Interviewer: The target is an acyl carrier protein from Streptomyces: MNTDTTRDKVESELRALLTERFEVPAELITPQAHVFGDLGLDSVDLMSAVAIMEERHQLTVSDKDLENLLVIGGIIDHFTELLERT

The starting nanobody, numbered sequentially along its chain, is: QWQLVESGGGLVQAGGSLRLSCTASGFTISGLISAWYRQTAGNEREWVAFIDNLGFIFYAKSVKGRFTISRDNAKNTVYLQMNSLKPEDTAVYYCATFENNRPRRTVKSYWGQGTPVTVSS

Every structure and outcome here is computed, with nothing measured in a lab.

Is the binder replacement Phe98His an upgrade?

Designer: More of a sidegrade, by the prediction. In CDR3, Phe98 rests against target Gly37, and histidine does the same, which suggests that either flat ring suits this spot. The starting design remains the running best.

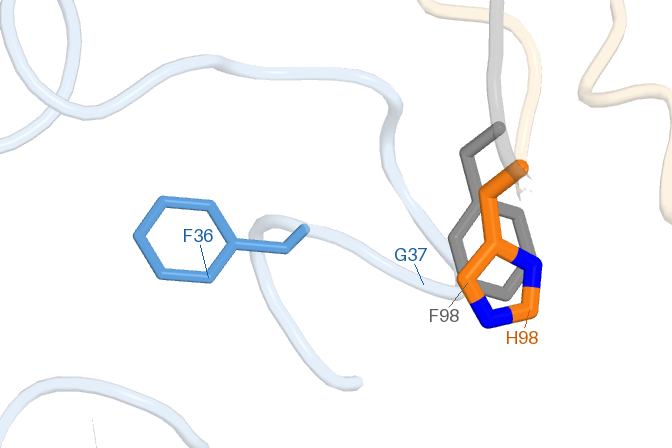
Phe98His beside target Phe36 and Gly37, with the old side chain gray, the new one orange and target residues blue. Each close-up shows one of several predicted models, with close polar atoms joined by dashes; the text counts only contacts that most of the models share.

Interviewer: Does Ile33Trp + Tyr59His gain or lose affinity against the running best?

Designer: It loses a great deal of predicted affinity. Ile33 in CDR1 sits against target Phe36, while Tyr59 in CDR2 only grazes target Glu67. The new design has no reliable placement on the target. Tryptophan may crowd Phe36, but the two effects cannot be separated.

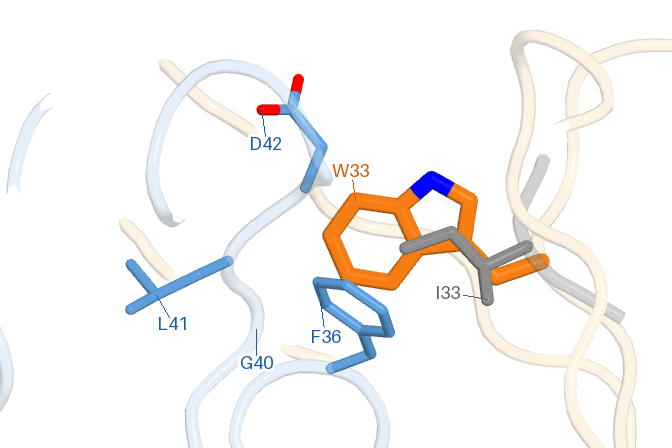
Ile33Trp with target Phe36, Gly40, Leu41 and Asp42.

Interviewer: Is binding preserved, improved or reduced following Asp52Ser + Leu54Phe?

Designer: Predicted binding is sharply reduced. In CDR2, Asp52 hydrogen-bonds to the backbone and side chain of target Ser43, and Leu54 touches target Val44. Serine may be too short for those bonds, or phenylalanine too bulky, though the new complex is too uncertain to tell.

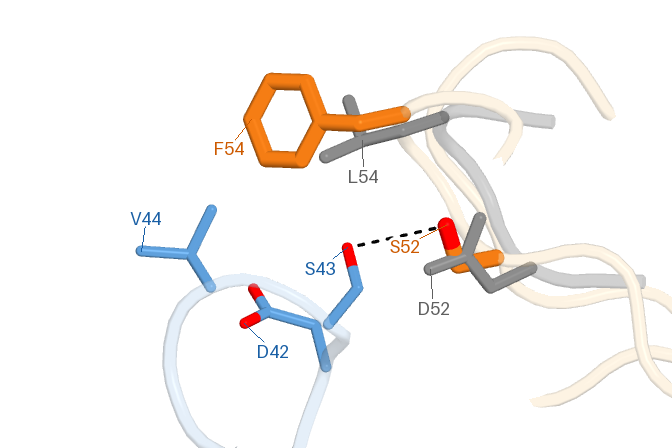
Asp52Ser + Leu54Phe near target Asp42, Ser43 and Val44.

Interviewer: Is Phe50Trp + Phe58Gly an upgrade?

Designer: No, a large predicted downgrade. Both rings belong to CDR2: Phe50 covers target His34, Phe36 and Gly37, and Phe58 meets target Phe36, Ser43 and Leu70. No dependable arrangement emerges afterwards. Enlarging one ring while deleting the other plausibly spoils a closely fitted hydrophobic patch.

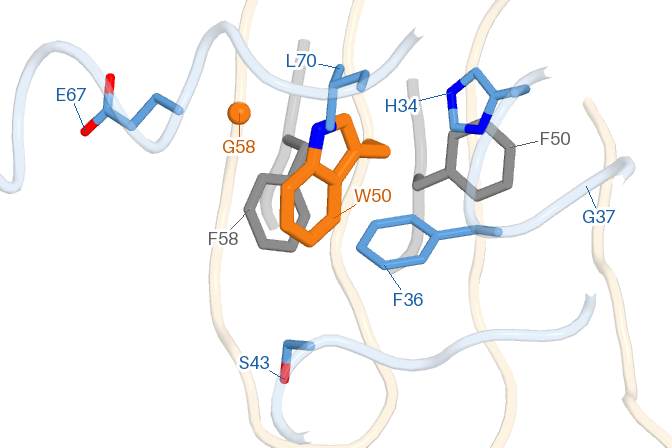
Phe50Trp + Phe58Gly with target His34, Phe36, Gly37, Ser43 and Leu70.

Interviewer: Explain whether Asp52Asn + Phe58Val gains or loses affinity.

Designer: It is expected to lose heavily. Asparagine removes the charge from the group that bonds to target Ser43, and valine offers target Phe36 and Leu70 much less surface than a ring. Either could matter, and the new contacts cannot be assigned with confidence.

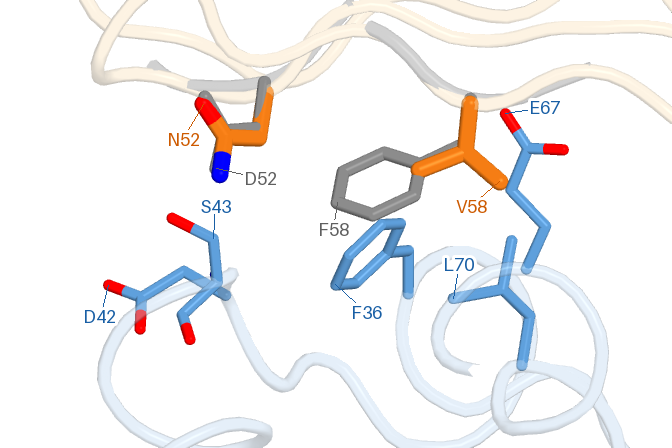
Asp52Asn + Phe58Val laid onto the earlier design's pose, with target Phe36, Ser43 and Leu70.

Interviewer: Does Asn100Thr preserve, improve or reduce binding?

Designer: Binding is preserved in the prediction. Asn100 in CDR3 hydrogen-bonds to target Asp42, whereas threonine nestles against target Gly40 and bonds to its backbone. That looks like an even trade, and the starting design stays the running best.

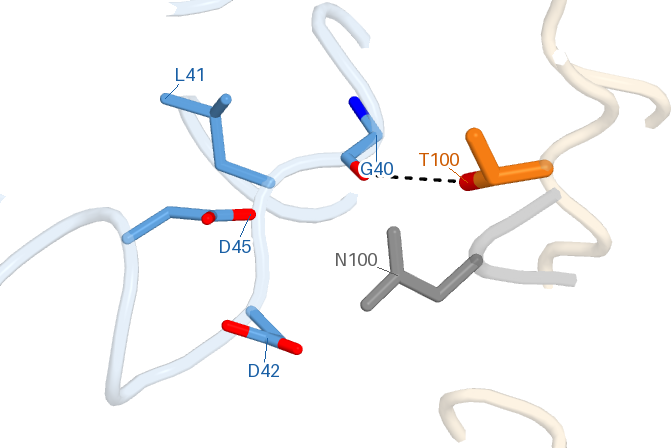
Asn100Thr beside target Gly40, Leu41, Asp42 and Asp45.

Interviewer: Would Phe50Ala + Phe98Leu be an upgrade?

Designer: No, the model makes it a steep downgrade. Alanine strips away the ring lying over target His34, Phe36 and Gly37, and leucine replaces the other ring on Gly37. The binder no longer finds a convincing position, perhaps because so much flat packing surface is gone.

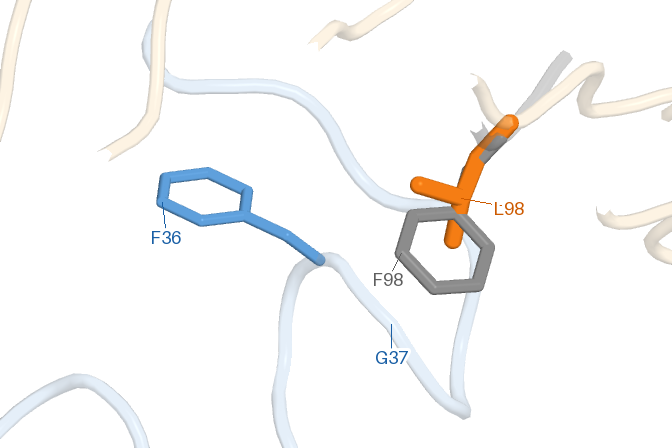
Phe98Leu next to target Phe36 and Gly37.

Interviewer: Does affinity rise or fall with Ile33Thr + Asn100Asp?

Designer: Predicted affinity falls. Threonine puts a smaller, more polar group by target Phe36, and aspartate puts a negative charge where asparagine bonds to target Asp42. Repulsion between the acids is a reasonable guess, but there is no trustworthy new structure to support it.

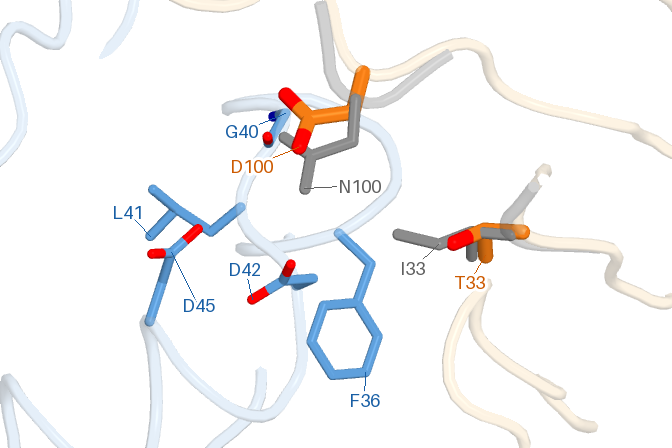
Ile33Thr + Asn100Asp with target Phe36, Gly40, Asp42 and Asp45.

Interviewer: Following Phe98Gln, is binding preserved, improved or reduced?

Designer: Reduced, as modelled. Phenylalanine lies on target Gly37, while the glutamine design's contacts are unresolved. Glycine has no side chain, so it leaves backbone exposed for a flat group to cover. Since polar histidine is tolerated, I suspect the missing ring matters more than the added polarity.

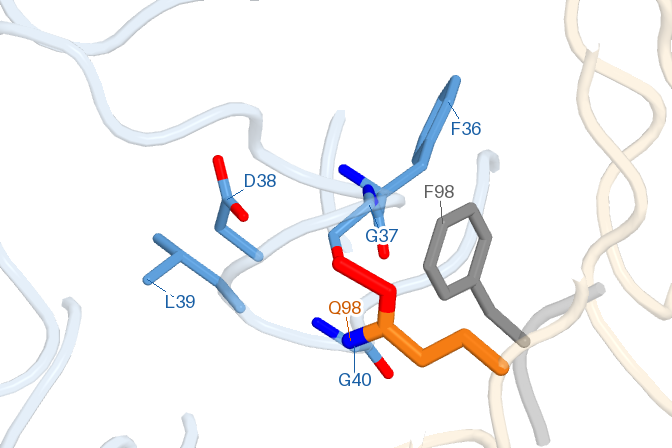
Phe98Gln alongside target Phe36 through Gly40.

Interviewer: Is Ile33Gln + Leu54Ala an upgrade?

Designer: No, a predicted downgrade, so the starting design is still the running best. Glutamine puts a polar group where Ile33 meets target Phe36, and alanine shortens the side chain that reaches target Val44. Thinner hydrophobic packing may be responsible, although the binder's new position is unclear.

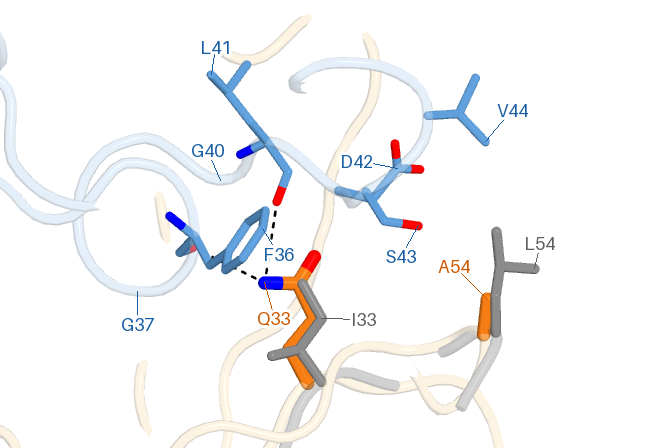
Ile33Gln + Leu54Ala with target Phe36, Asp42, Ser43 and Val44.

Interviewer: Does Asp52Glu gain or lose affinity against the running best?

Designer: It gains predicted affinity and becomes the running best. Glutamate keeps the hydrogen bonds to the backbone and side chain of target Ser43 and adds packing against target Phe36. Elsewhere, binder Leu54 now touches target Asp42, and binder Asn100 bonds to the backbone of target Gly40. The extra methylene seems to improve the fit while retaining the carboxylate.

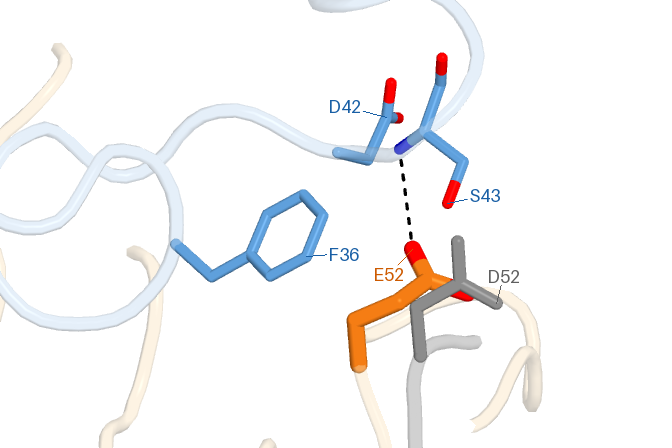
Asp52Glu beside target Phe36, Asp42 and Ser43.

Interviewer: On that background, does Asn53Arg + Phe98His preserve, improve or reduce binding?

Designer: Computed binding improves, so both replacements join the running best. Asn53 in CDR2 only brushes target Leu41 and Asp42, but arginine lies against Asp42 and forms a salt bridge with it. His98 keeps the contact with target Gly37. Because Phe98His alone is neutral in the starting design, the new charge pair is the likelier source of the gain.

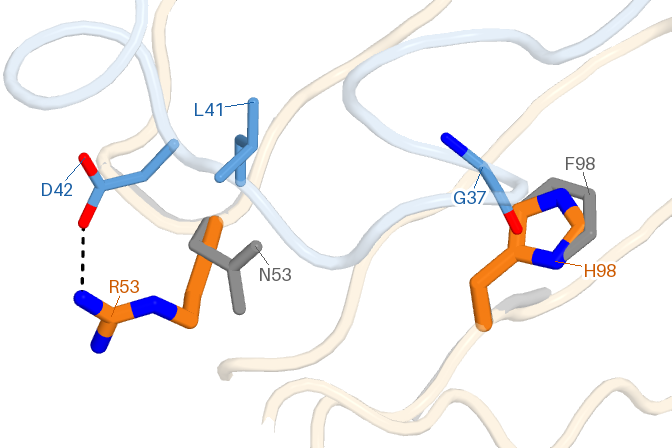
Asn53Arg + Phe98His with target Gly37, Leu41 and Asp42.

Interviewer: Is Arg105Asp + Val107Tyr an upgrade?

Designer: No, a major predicted downgrade. In the running best, Arg105 in CDR3 bonds to the backbones of target Phe22 and Gly40, leans on Leu41 and forms a salt bridge with Asp45. Aspartate holds no lasting contact. Tyr107 bonds to and rests on target Gly37, which valine only skims, and binder Arg104 picks up target Leu39 and Gly40. Those gains apparently cannot offset losing the Arg105 network on an acidic surface.

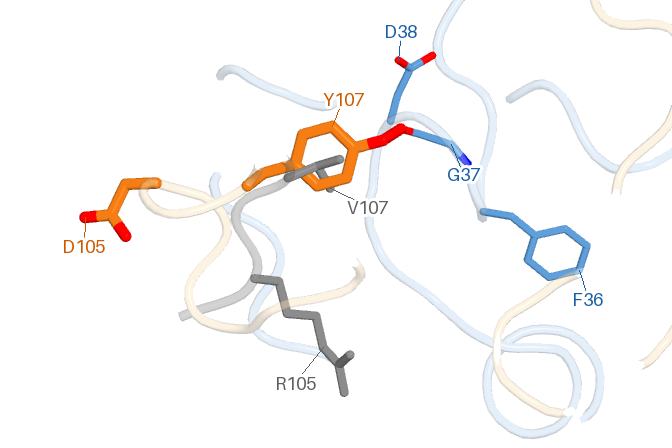
Arg105Asp + Val107Tyr, with the old binder laid onto the new pose, near target Phe36, Gly37 and Asp38.

Interviewer: Does His98Leu gain or lose affinity?

Designer: It loses much of its modelled affinity. Leucine still touches target Gly37, while binder Arg104 loses its contact with target Pro25. That hardly explains so large a drop, but the result fits a preference for a flat ring at binder position 98.

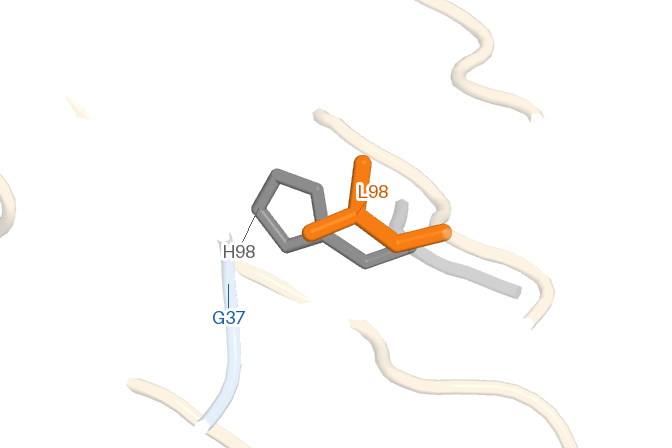
His98Leu beside target Gly37.

Interviewer: Is binding preserved, improved or reduced with Phe50Ser + Arg102Asn?

Designer: Greatly reduced, the prediction says. Serine cannot match the ring's coverage of target His34, Phe36 and Gly37, whereas Arg102 in CDR3 has only a marginal contact with target Asp45. Losing Phe50 is therefore the stronger suspect, but it is not isolated, and the resulting complex is poorly defined.

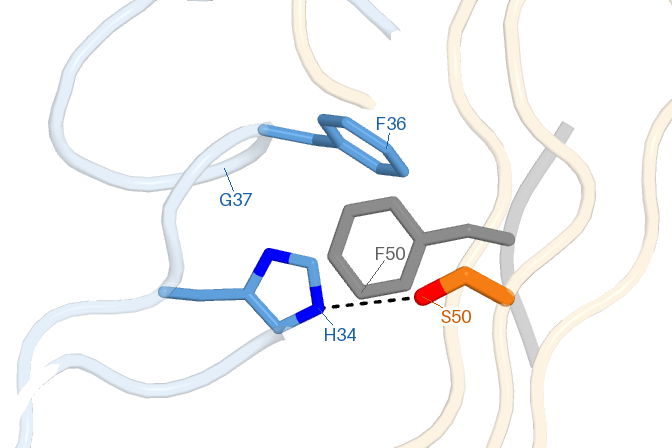
Phe50Ser with target His34, Phe36 and Gly37.

Interviewer: Is Ile33Thr + Asn100Thr an upgrade?

Designer: Yes, a computed upgrade, and the new running best. Thr33 makes lighter contact with target Phe36 than isoleucine does. Thr100 sits against target Gly40 and bonds to its backbone, as Asn100 already does in this background, so the contacts don't explain the gain. The result does hint that aspartate is the liability in Ile33Thr + Asn100Asp, though the backgrounds differ.

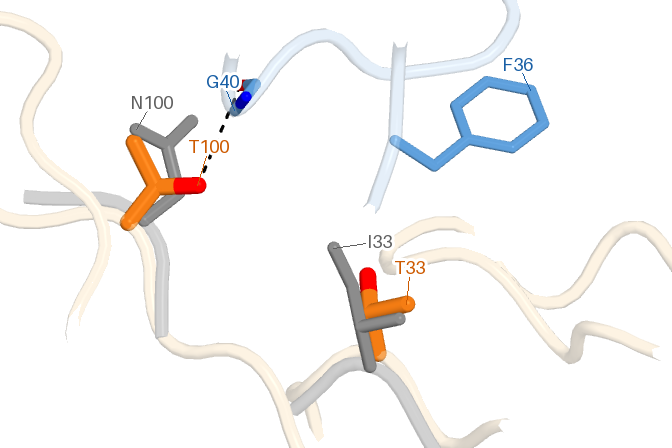
Ile33Thr + Asn100Thr near target Phe36 and Gly40.

Interviewer: Does Phe56Asp + Phe58Leu gain or lose affinity?

Designer: It suffers a large predicted loss and is not kept. In CDR2, Phe56 lies against target Ser43, and Phe58 against target Phe36 and Leu70. With both rings gone, the binder cannot be placed reliably. Lost packing and an extra negative charge facing an acidic target are both plausible causes.

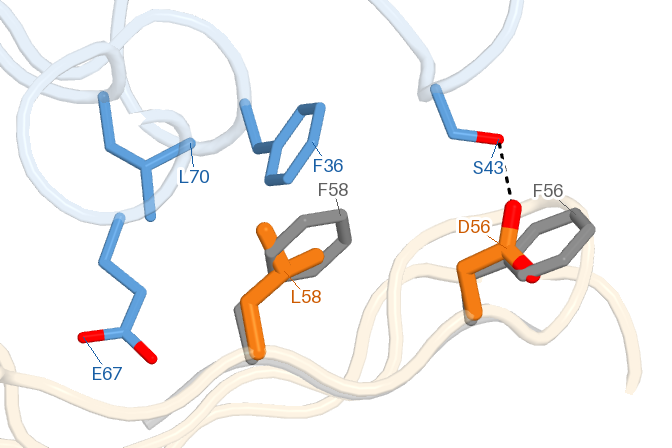
Phe56Asp + Phe58Leu with target Phe36, Ser43, Glu67 and Leu70.

Interviewer: Which design is best overall?

Designer: The one carrying Ile33Thr + Asp52Glu + Asn53Arg + Phe98His + Asn100Thr. It is predicted to bind far better than the start, with a confidently modelled interface. Its sequence is: QWQLVESGGGLVQAGGSLRLSCTASGFTISGLTSAWYRQTAGNEREWVAFIERLGFIFYAKSVKGRFTISRDNAKNTVYLQMNSLKPEDTAVYYCATHETNRPRRTVKSYWGQGTPVTVSS

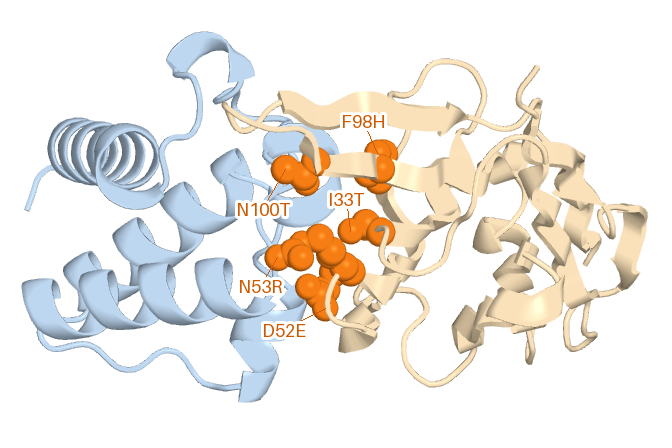
The whole final complex, target pale blue and binder pale orange, with side chains that differ from the start as orange spheres.

Interviewer: What does this target want from a binder?

Designer: The predictions favor aromatic cover over target His34, Phe36, Gly37 and Leu70, supplied by binder Trp47, Phe50 and Phe58, with a flat ring at binder position 98. In the final design, His98 also bonds to the backbone of target Gly37. At target Ser43 they favor the carboxylate of binder Glu52, with Leu54 and Phe56 packing nearby.

They also favor positive partners for the target's acids: binder Arg53 for Asp42, Arg105 for Asp45 and Lys64 for Glu67. A small, neutral hydrogen-bonding group at binder position 100 suits target Gly40.

The predictions argue against leucine or glutamine at binder position 98. Designs that replace Phe50 or Phe58, or put aspartate at 56, 100 or 105, are also predicted to bind worse, though that evidence comes only from paired replacements.